The starting design is a 93-residue helical minibinder that lays its fifth helix against a bacterial PadR family transcriptional regulator. All complex structures here are computed, and binding effects are judged from those predicted interfaces rather than measured.

Target sequence: MKEQNELKKGSTQTLILAVLSDSPSHGYAIAREIERRSASALKMGEGALYPALRALETDGFISSAWEVQISGPARKVYTLTGKGHGELARQRSAWQKFSDAVNSVIGGAPHGQPT

Starting binder sequence: SKKIEKAIEEFEKKVKGMTLKEIIEEAEKIARTDPERMELVLKNYAKLRKILFKAVKKEYPELDEEIAQELAGAKQNELHDAAKKIIDEAKKQ

Co-folded model of the target and the binder:
């Protein structure tokens, strides 16, 4: 069902920041890259993507600029700001701490005993 | 021109009520079967944007006007890129 493929708002923002940390990109390309990197396990609907992009820009984590094309209408390209790089680093660290905590309880982490 | 206006009007009638995905698929089909007609459709940026905006509002009624306009523009770029690739390949024969 389509509802099972939607991302939580916080996760959506982190994924967008991570893609943009590698290069500027327009919105559709961001969604495709998330899907590609996750081997289609994570799919970002356009109804969630564009509100998240606006929220990130409002908070100063990304900026946008129009790219003029030789053929076709101009397109909006998003770039991670310096503040955005800091926020991504913060979110990566928070995720690592959470993941470690969960794995310590369920016993699947590589930090445990050998086999 | 009148050719451009006729082409976009015929496209609008054909895609009425379609989803964004279906509209892009129809553009790709026309690009394969009648690339000259599809080139004319692509030249009317303003009307094509309006067609896509109507589809966005129907498919995503919860999005505010500014976000809906941004999505419509992104979909117009996606449609243009997809159709133009097919048109250019057809010209190579």
């Amino acid at each position: 069902m389509k509802e099972q493929n939607e991302l939580k708002k916080g996760s959506t923002q982190t994924l967008i920041l991570a893609v943009l940390s590698d290069s500027p990109s327009h919105g559709y390309a961001i969604a495709r890259e998330i899907e590609r990197r996750s081997a289609s396990a994570l799919k970002m609907g356009e109804g969630a993507l564009y509100p998240a992009l606006r929220a990130l820009e409002t908070d100063g984590f990304i900026s946008s600029a129009w790219e003029v094309q030789i053929s076709g209408p101009a397109r909006k390209v998003y770039t991670l700001t310096g503040k955005g790089h800091g926020e991504l680093a913060r979110q990566r660290s928070a995720w690592q701490k959470f993941s470690d905590a969960v794995n310590s309880v369920i016993g699947g982490a590589p930090h445990g005993q050998p086999t | 021109s009148k050719k451009i206006e006729k082409a976009i009007e015929e496209f609008e009638k054909k895609v009425k009520g379609m989803t964004l995905k279906e509209i892009i698929e129809e553009a790709e089909k026309i690009a394969r079967t009648d690339p000259e007609r599809m080139e004319l459709v692509l030249k009317n940026y303003a009307k094509l944007r309006k067609i896509l905006f109507k589809a966005v509002k129907k498919e995503y009624p919860e999005l505010d006007e500014e976000i809906a306009q941004e999505l419509a523009g992104a979909k117009q770029n996606e449609l243009h890129d997809a159709a133009k690739k097919i048109i250019d390949e057809a010209k190579k024969q």

Near the start of helix 5, binder Glu66 and Glu70 form salt bridges with target Arg54 and Lys76, respectively. Binder Ile67, Leu71 and Ala74 gather around target Tyr50, binder Lys75 pairs with target Glu46, and binder Glu78 meets target Tyr28. Binder Gln76 and His80, joined by Tyr45 from helix 4, hold the target's Ser71–Gly72–Pro73 loop.

## Variant 1: E70L

The predicted effect of E70L on binding is strongly negative. Binder Glu70 lies against target Tyr50, forms a salt bridge with target Lys76 and hydrogen-bonds to target Tyr78. Leucine can supply neither polar interaction, which probably explains why the variant cannot be placed reliably on the target.

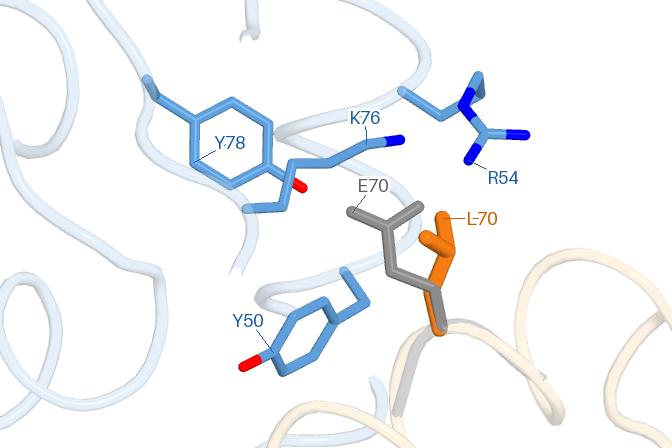
E70L is laid onto the earlier design's pose, with the old side chain gray, the new one orange, and target Tyr50, Arg54, Lys76 and Tyr78 blue. The close-ups each come from a single predicted structure, whose polar contacts are dashed; the text follows the consensus of the predictions, so the two can differ.

## Variant 2: D81S and K84E

Due to D81S and K84E, the modelled interaction is undermined. Late in helix 5, binder Ser81 loses the aspartate's marginal contact with target Gln69 and Arg75. Binder Glu84 gains a hydrogen bond to target Ser71, but binder His80 loses its bonds to target Ser71 and the Gly72 backbone, apparently a poor exchange.

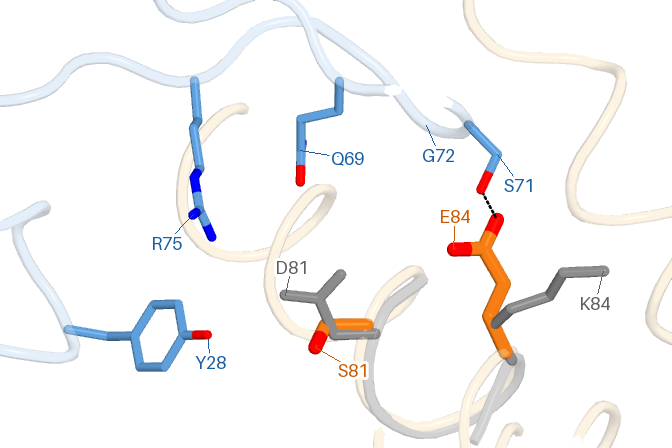
D81S and K84E are shown with target Tyr28, Gln69, Ser71, Gly72 and Arg75.

## Variant 3: I67T and A74G

Compared with the starting design, I67T with A74G gives stronger predicted binding. Binder Thr67 keeps the isoleucine's contacts with target Tyr50, Pro51 and Arg54 and adds a hydrogen bond to that arginine. Binder Gly74, lacking a methyl group, only grazes target Tyr50 and Tyr28, while binder Glu70 shifts from target Tyr50 and Tyr78 toward Arg54. Smaller side chains may let helix 5 settle differently, although neither mutation is tested alone. Both are carried forward.

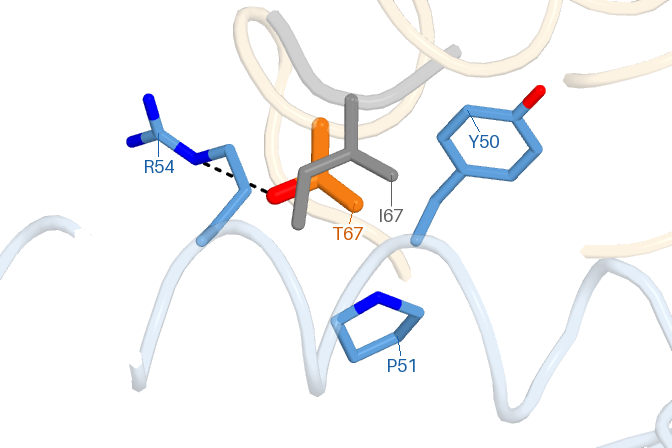
I67T is shown with target Tyr50, Pro51 and Arg54.

## Variant 4: E62I and D64E

The computed effect of E62I and D64E is strongly negative, and no dependable binding arrangement emerges. Both sit in the binder loop before helix 5, where Glu62 has no stable target partner and Asp64 only brushes target Arg54. These sparse contacts do not explain the loss.

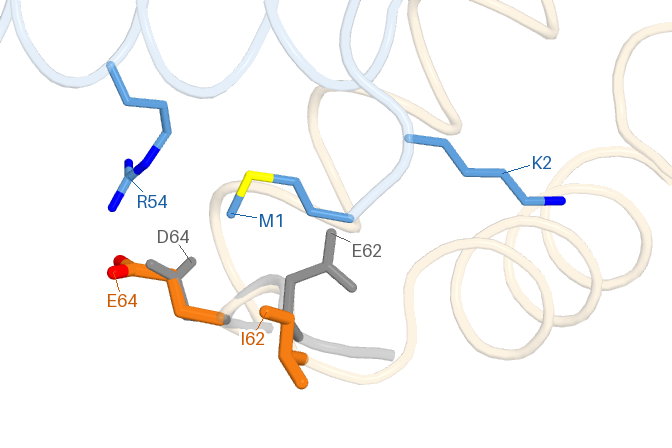
E62I and D64E are laid onto the earlier design's pose, with target Met1, Lys2 and Arg54.

## Variant 5: E66K and G74Q

With E66K and G74Q, the predicted interaction is severely undermined, and the binder's placement becomes uncertain. Binder Lys66 puts a positive charge where glutamate paired with target Arg54, and binder Gln74 adds bulk beside target Tyr28 and Tyr50. Repulsion, crowding or both could be responsible.

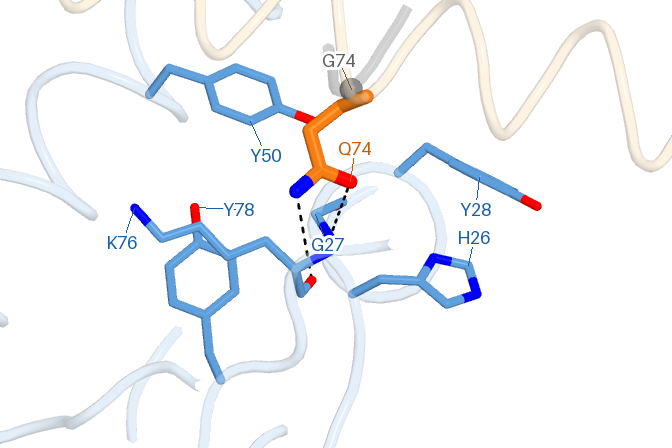
G74Q is shown with target residues including Tyr28, Tyr50, Lys76 and Tyr78.

## Variant 6: E59A and T67E

Against the best design so far, E59A with T67E is predicted to bind far more weakly. Binder Ala59, in helix 4, removes a negative charge near target Glu46, and binder Glu67 forms a salt bridge with target Arg54. However, position 67 loses contact with target Tyr50, and binder Glu70 loses its own bridge to the arginine. The new acid may simply compete for an already engaged partner.

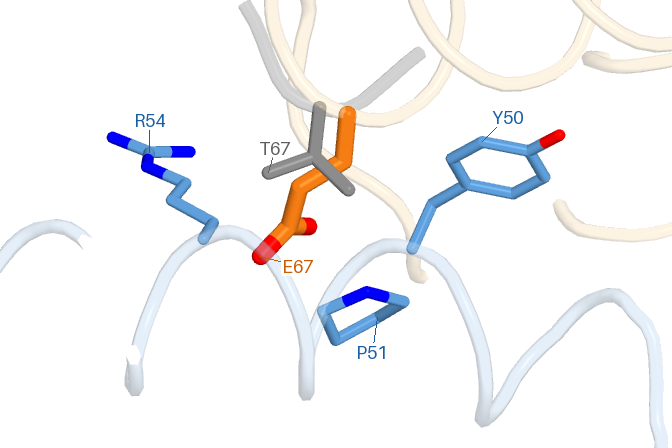
T67E is shown with target Tyr50, Pro51 and Arg54.

## Variant 7: G74A and D81S

The expected effect of G74A and D81S on binding is strongly negative. Binder Ala74 regains contact with target Tyr50. In the best design so far, however, binder Asp81 hydrogen-bonds to target Tyr28 and forms a salt bridge with target Arg75, and the shorter, neutral serine does neither. This is a plausible cause, though the restored methyl group may also contribute.

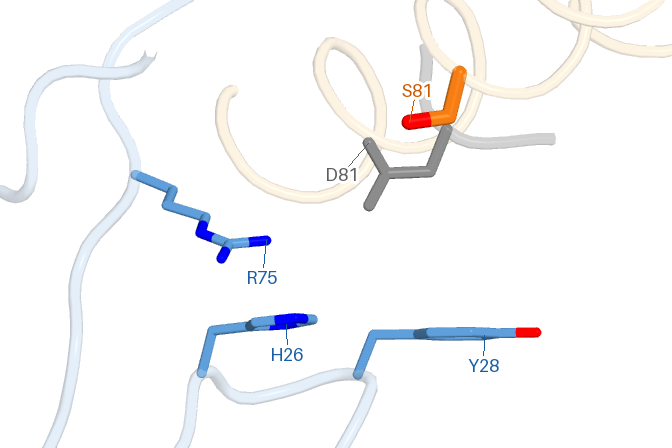
D81S is shown with target His26, Tyr28 and Arg75.

## Variant 8: E70W

Due to E70W, the modelled interaction is greatly weakened, leaving no well-defined complex. Binder Glu70 at this stage bridges both target Arg54 and Lys76. A bulky, neutral indole cannot replace those charge pairs, which seem to outweigh any repulsion between the glutamate and nearby target Glu57.

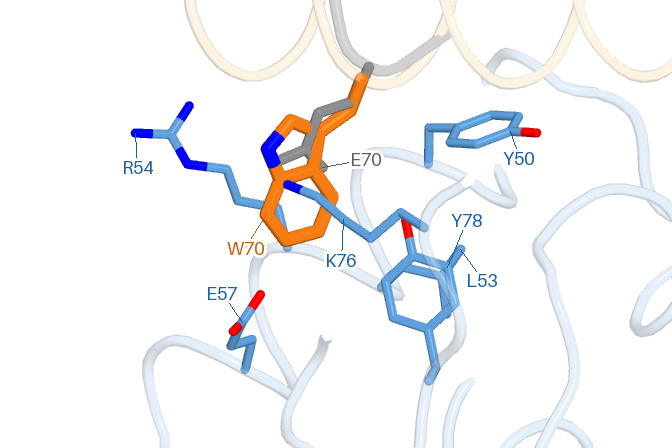
E70W is shown with target Tyr50, Leu53, Arg54, Glu57, Lys76 and Tyr78.

## Variant 9: Y45H and L71I

Relative to the best design so far, Y45H with L71I is about equivalent in predicted binding and is not kept. Binder His45 still rests against target Gly72 and Pro73, without the tyrosine's hydrogen bond to the backbone. Binder Ile71 preserves contact with target Glu46 and Tyr50. Similar shapes appear sufficient here, even though binder Glu70 loses its bridge to target Arg54 along with its unfavorable proximity to target Glu57.

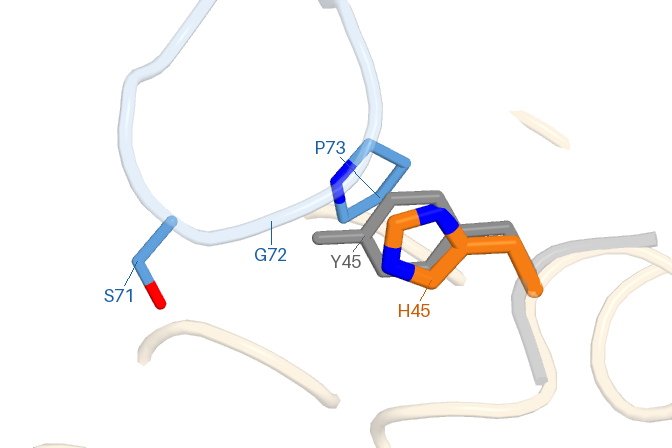
Y45H is shown with target Ser71, Gly72 and Pro73.

## Variant 10: E62R and E66H

The predicted effect of E62R and E66H is neutral, and neither is retained. Binder position 62 remains without a stable target contact. Binder His66 replaces the salt bridge to target Arg54 with a hydrogen bond, while binder Thr67 loses contact with that arginine. A polar partner at position 66 may therefore suffice without a negative charge.

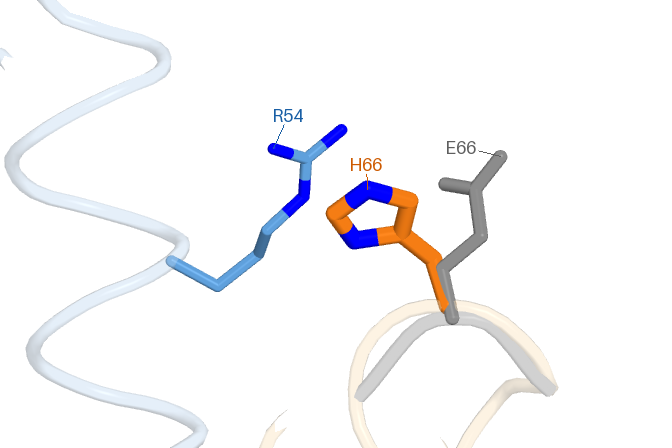
E66H is shown with target Arg54.

## Variant 11: Y45H and E78F

With Y45H and E78F, the computed interaction is severely undermined, and the binder has no reliable orientation. Before mutation, binder Tyr45 holds target Gly72 and Pro73, and binder Glu78 lies against target Tyr28. Because Y45H is tolerated in variant 9, suspicion falls on the large, nonpolar phenylalanine, although it is not tested alone.

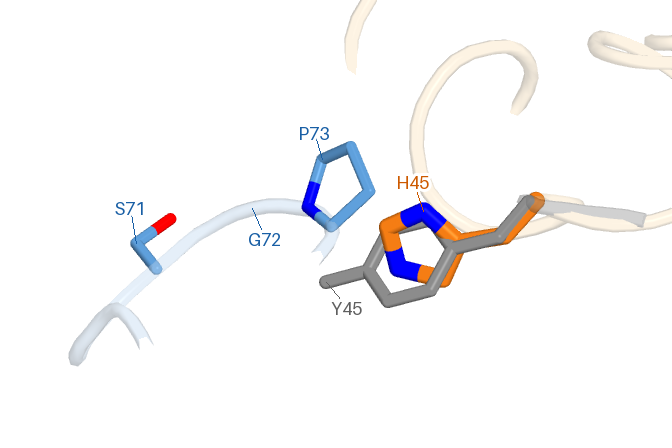
Y45H is laid onto the earlier design's pose, with target Ser71, Gly72 and Pro73.

## Variant 12: Q76E and D81L

Compared with the best design so far, Q76E with D81L gives far weaker predicted binding and an unresolved placement. Binder Glu76 introduces a charge where glutamine touched target Pro73. Binder Leu81 cannot reproduce the aspartate's polar bonds to target Tyr28 and Arg75. Either mismatch could account for the loss.

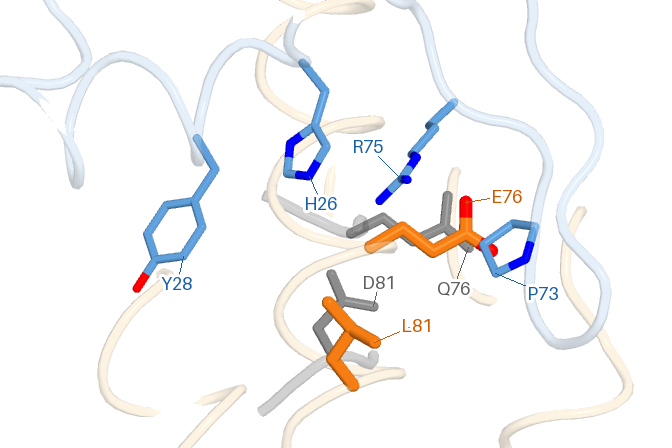
Q76E and D81L are shown with target His26, Tyr28, Pro73 and Arg75.

## Variant 13: E78V

The modelled effect of E78V on binding is strongly negative. Binder Val78 still touches target Tyr28, but binder Asn77 loses that contact and bonds to target Gln69. Target Glu46 also loses its contact with binder Leu20 and its hydrogen bond to binder Tyr60. The short, β-branched valine may alter how helix 5 sits, since its direct contact does not explain the result.

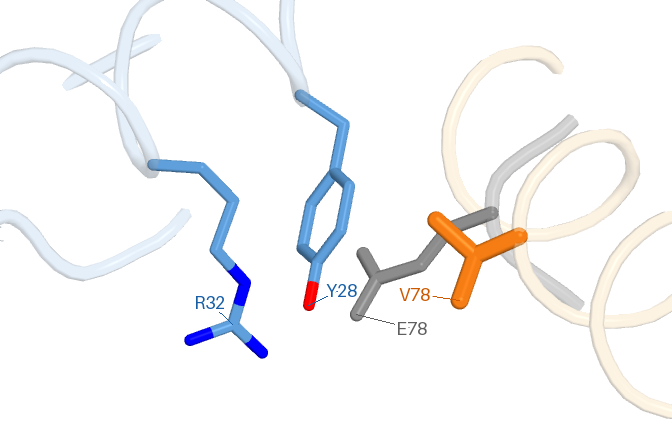
E78V is shown with target Tyr28 and Arg32.

## Variant 14: E70D

Due to E70D, the predicted interaction is reinforced. Binder Asp70 keeps both salt bridges, to target Arg54 and Lys76, lies against target Tyr50 and Lys76, and no longer sits close to target Glu57. The shorter acid appears to preserve attraction while easing repulsion, outweighing the loss of contact between binder Thr67 and target Arg54. E70D is carried forward.

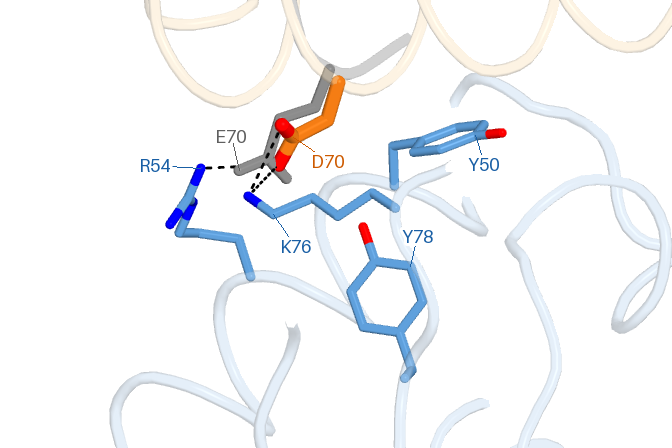
E70D is shown with target Tyr50, Arg54, Lys76 and Tyr78.

## Variant 15: D70Q

Against the best design so far, D70Q is expected to bind far more weakly. Binder Gln70 loses both salt bridges and only skims the surrounding target residues. A new bridge from binder Asp64 to target Arg54 does not compensate. Together with the leucine and tryptophan variants, this suggests that position 70 needs the negative charge itself.

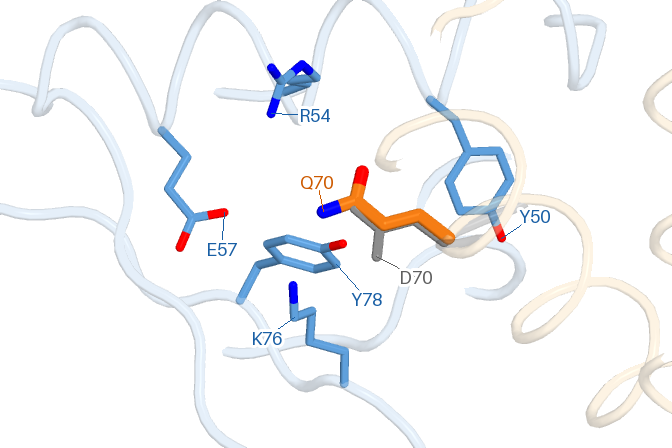
D70Q is shown with target Tyr50, Arg54, Glu57, Lys76 and Tyr78.

## Variant 16: Q76L and H80Y

The predicted effect of Q76L and H80Y on binding is positive. Binder Leu76 keeps the contact with target Pro73, offering a nonpolar surface suited to its ring. Binder Tyr80 retains the histidine's contacts with target Gly72 and Pro73 and also reaches target Ser71 with a hydrogen bond. The pair probably covers this loop more fully, though the separate contributions are unknown. Both are carried forward.

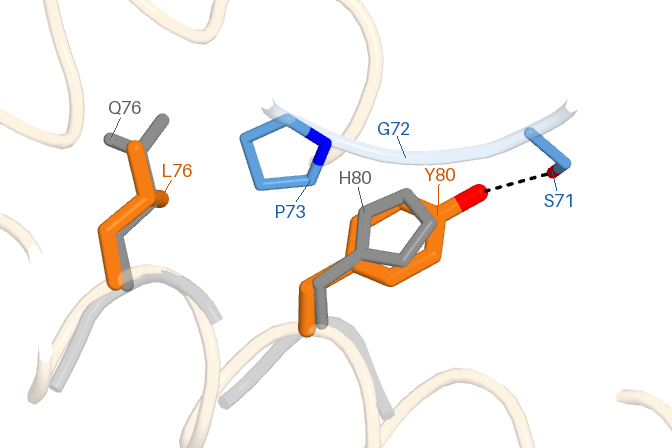
Q76L and H80Y are shown with target Ser71, Gly72 and Pro73.

## Variant 17: E62D

With E62D, the computed interaction is essentially undisturbed, and the mutation is not kept. Neither acid at this binder loop position makes a lasting target contact, so shortening the side chain presumably changes little.

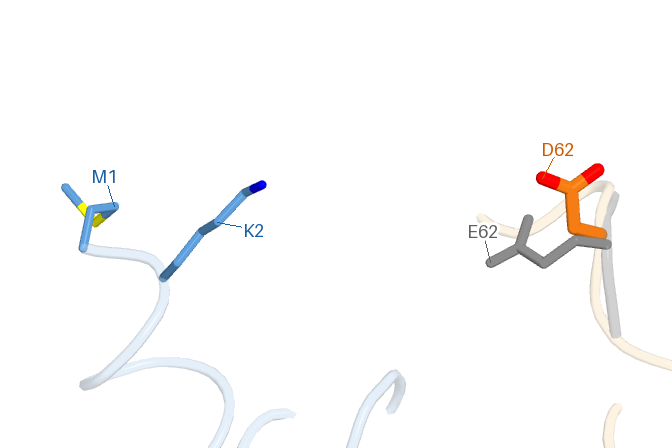
E62D is shown with target Met1 and Lys2.

## Variant 18: E59M and L63I

Relative to the best design so far, E59M with L63I gives roughly equivalent predicted binding and is not retained. Binder Met59 removes a like charge near target Glu46 but scarcely reaches it. Binder Ile63 loses a faint contact with target Pro51, and binder Asp70 loses contact with target Tyr50. Small gains and losses may cancel.

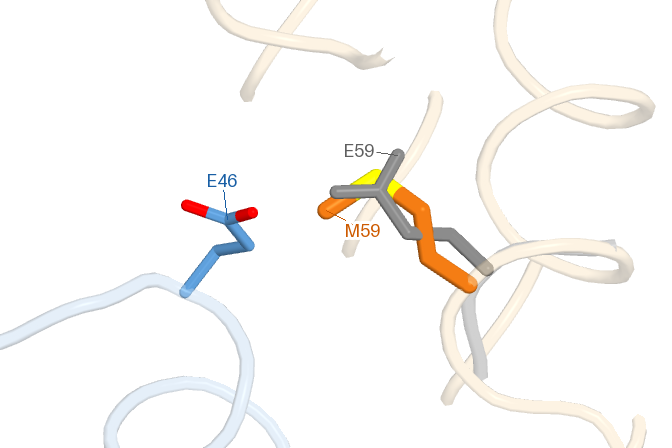
E59M is shown with target Glu46.

## Resulting design and interface preferences

The best design overall is variant 16, which carries I67T, E70D, A74G, Q76L and H80Y. Its interface is modelled with confidence, and its predicted binding is far better than that of the starting design.

Final binder sequence: SKKIEKAIEEFEKKVKGMTLKEIIEEAEKIARTDPERMELVLKNYAKLRKILFKAVKKEYPELDEETAQDLAGGKLNELYDAAKKIIDEAKKQ

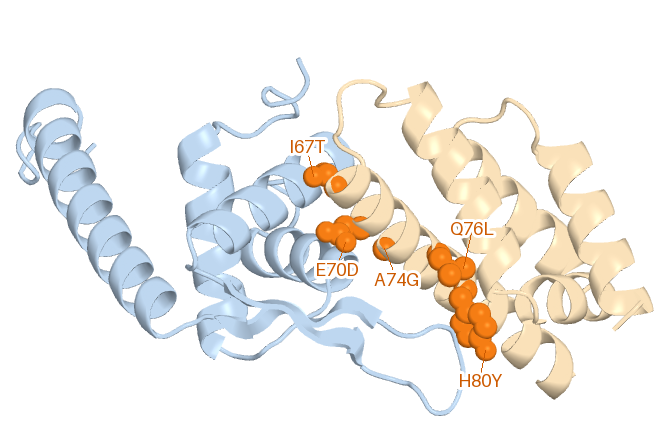
The final complex is shown with the target pale blue, the binder pale orange, and side chains that differ from the start as orange spheres.

The predictions favor a helix with acids facing two basic sites on the target. The clearest preference is at binder position 70, where aspartate does best at bridging target Arg54 and Lys76. Binder Asp81 engages target Tyr28 and Arg75, though its support comes only from paired mutations. Between them, binder Leu71 or Ile71 covers target Glu46 and Tyr50, and binder Glu78 is preferred beside target Tyr28. Binder Lys75 and Asn77 also contact the target but are untested.

The models also favor the small binder pair Thr67 and Gly74 near target Tyr50, and a polar partner for target Arg54 at binder position 66. The target's Ser71–Pro73 loop is best served by binder Leu76 and Tyr80 together, with an aromatic ring at binder position 45.

The predictions argue against neutral residues at binder position 70 and nonpolar replacements at 78. With less certainty, because the mutations come in pairs, they also disfavor removing binder Asp81, or introducing lysine at 66, glutamate at 67 or 76, or bulk at 74. The binder loop before helix 5 tolerates several substitutions, but E62I with D64E is best avoided despite its sparse contact with the target.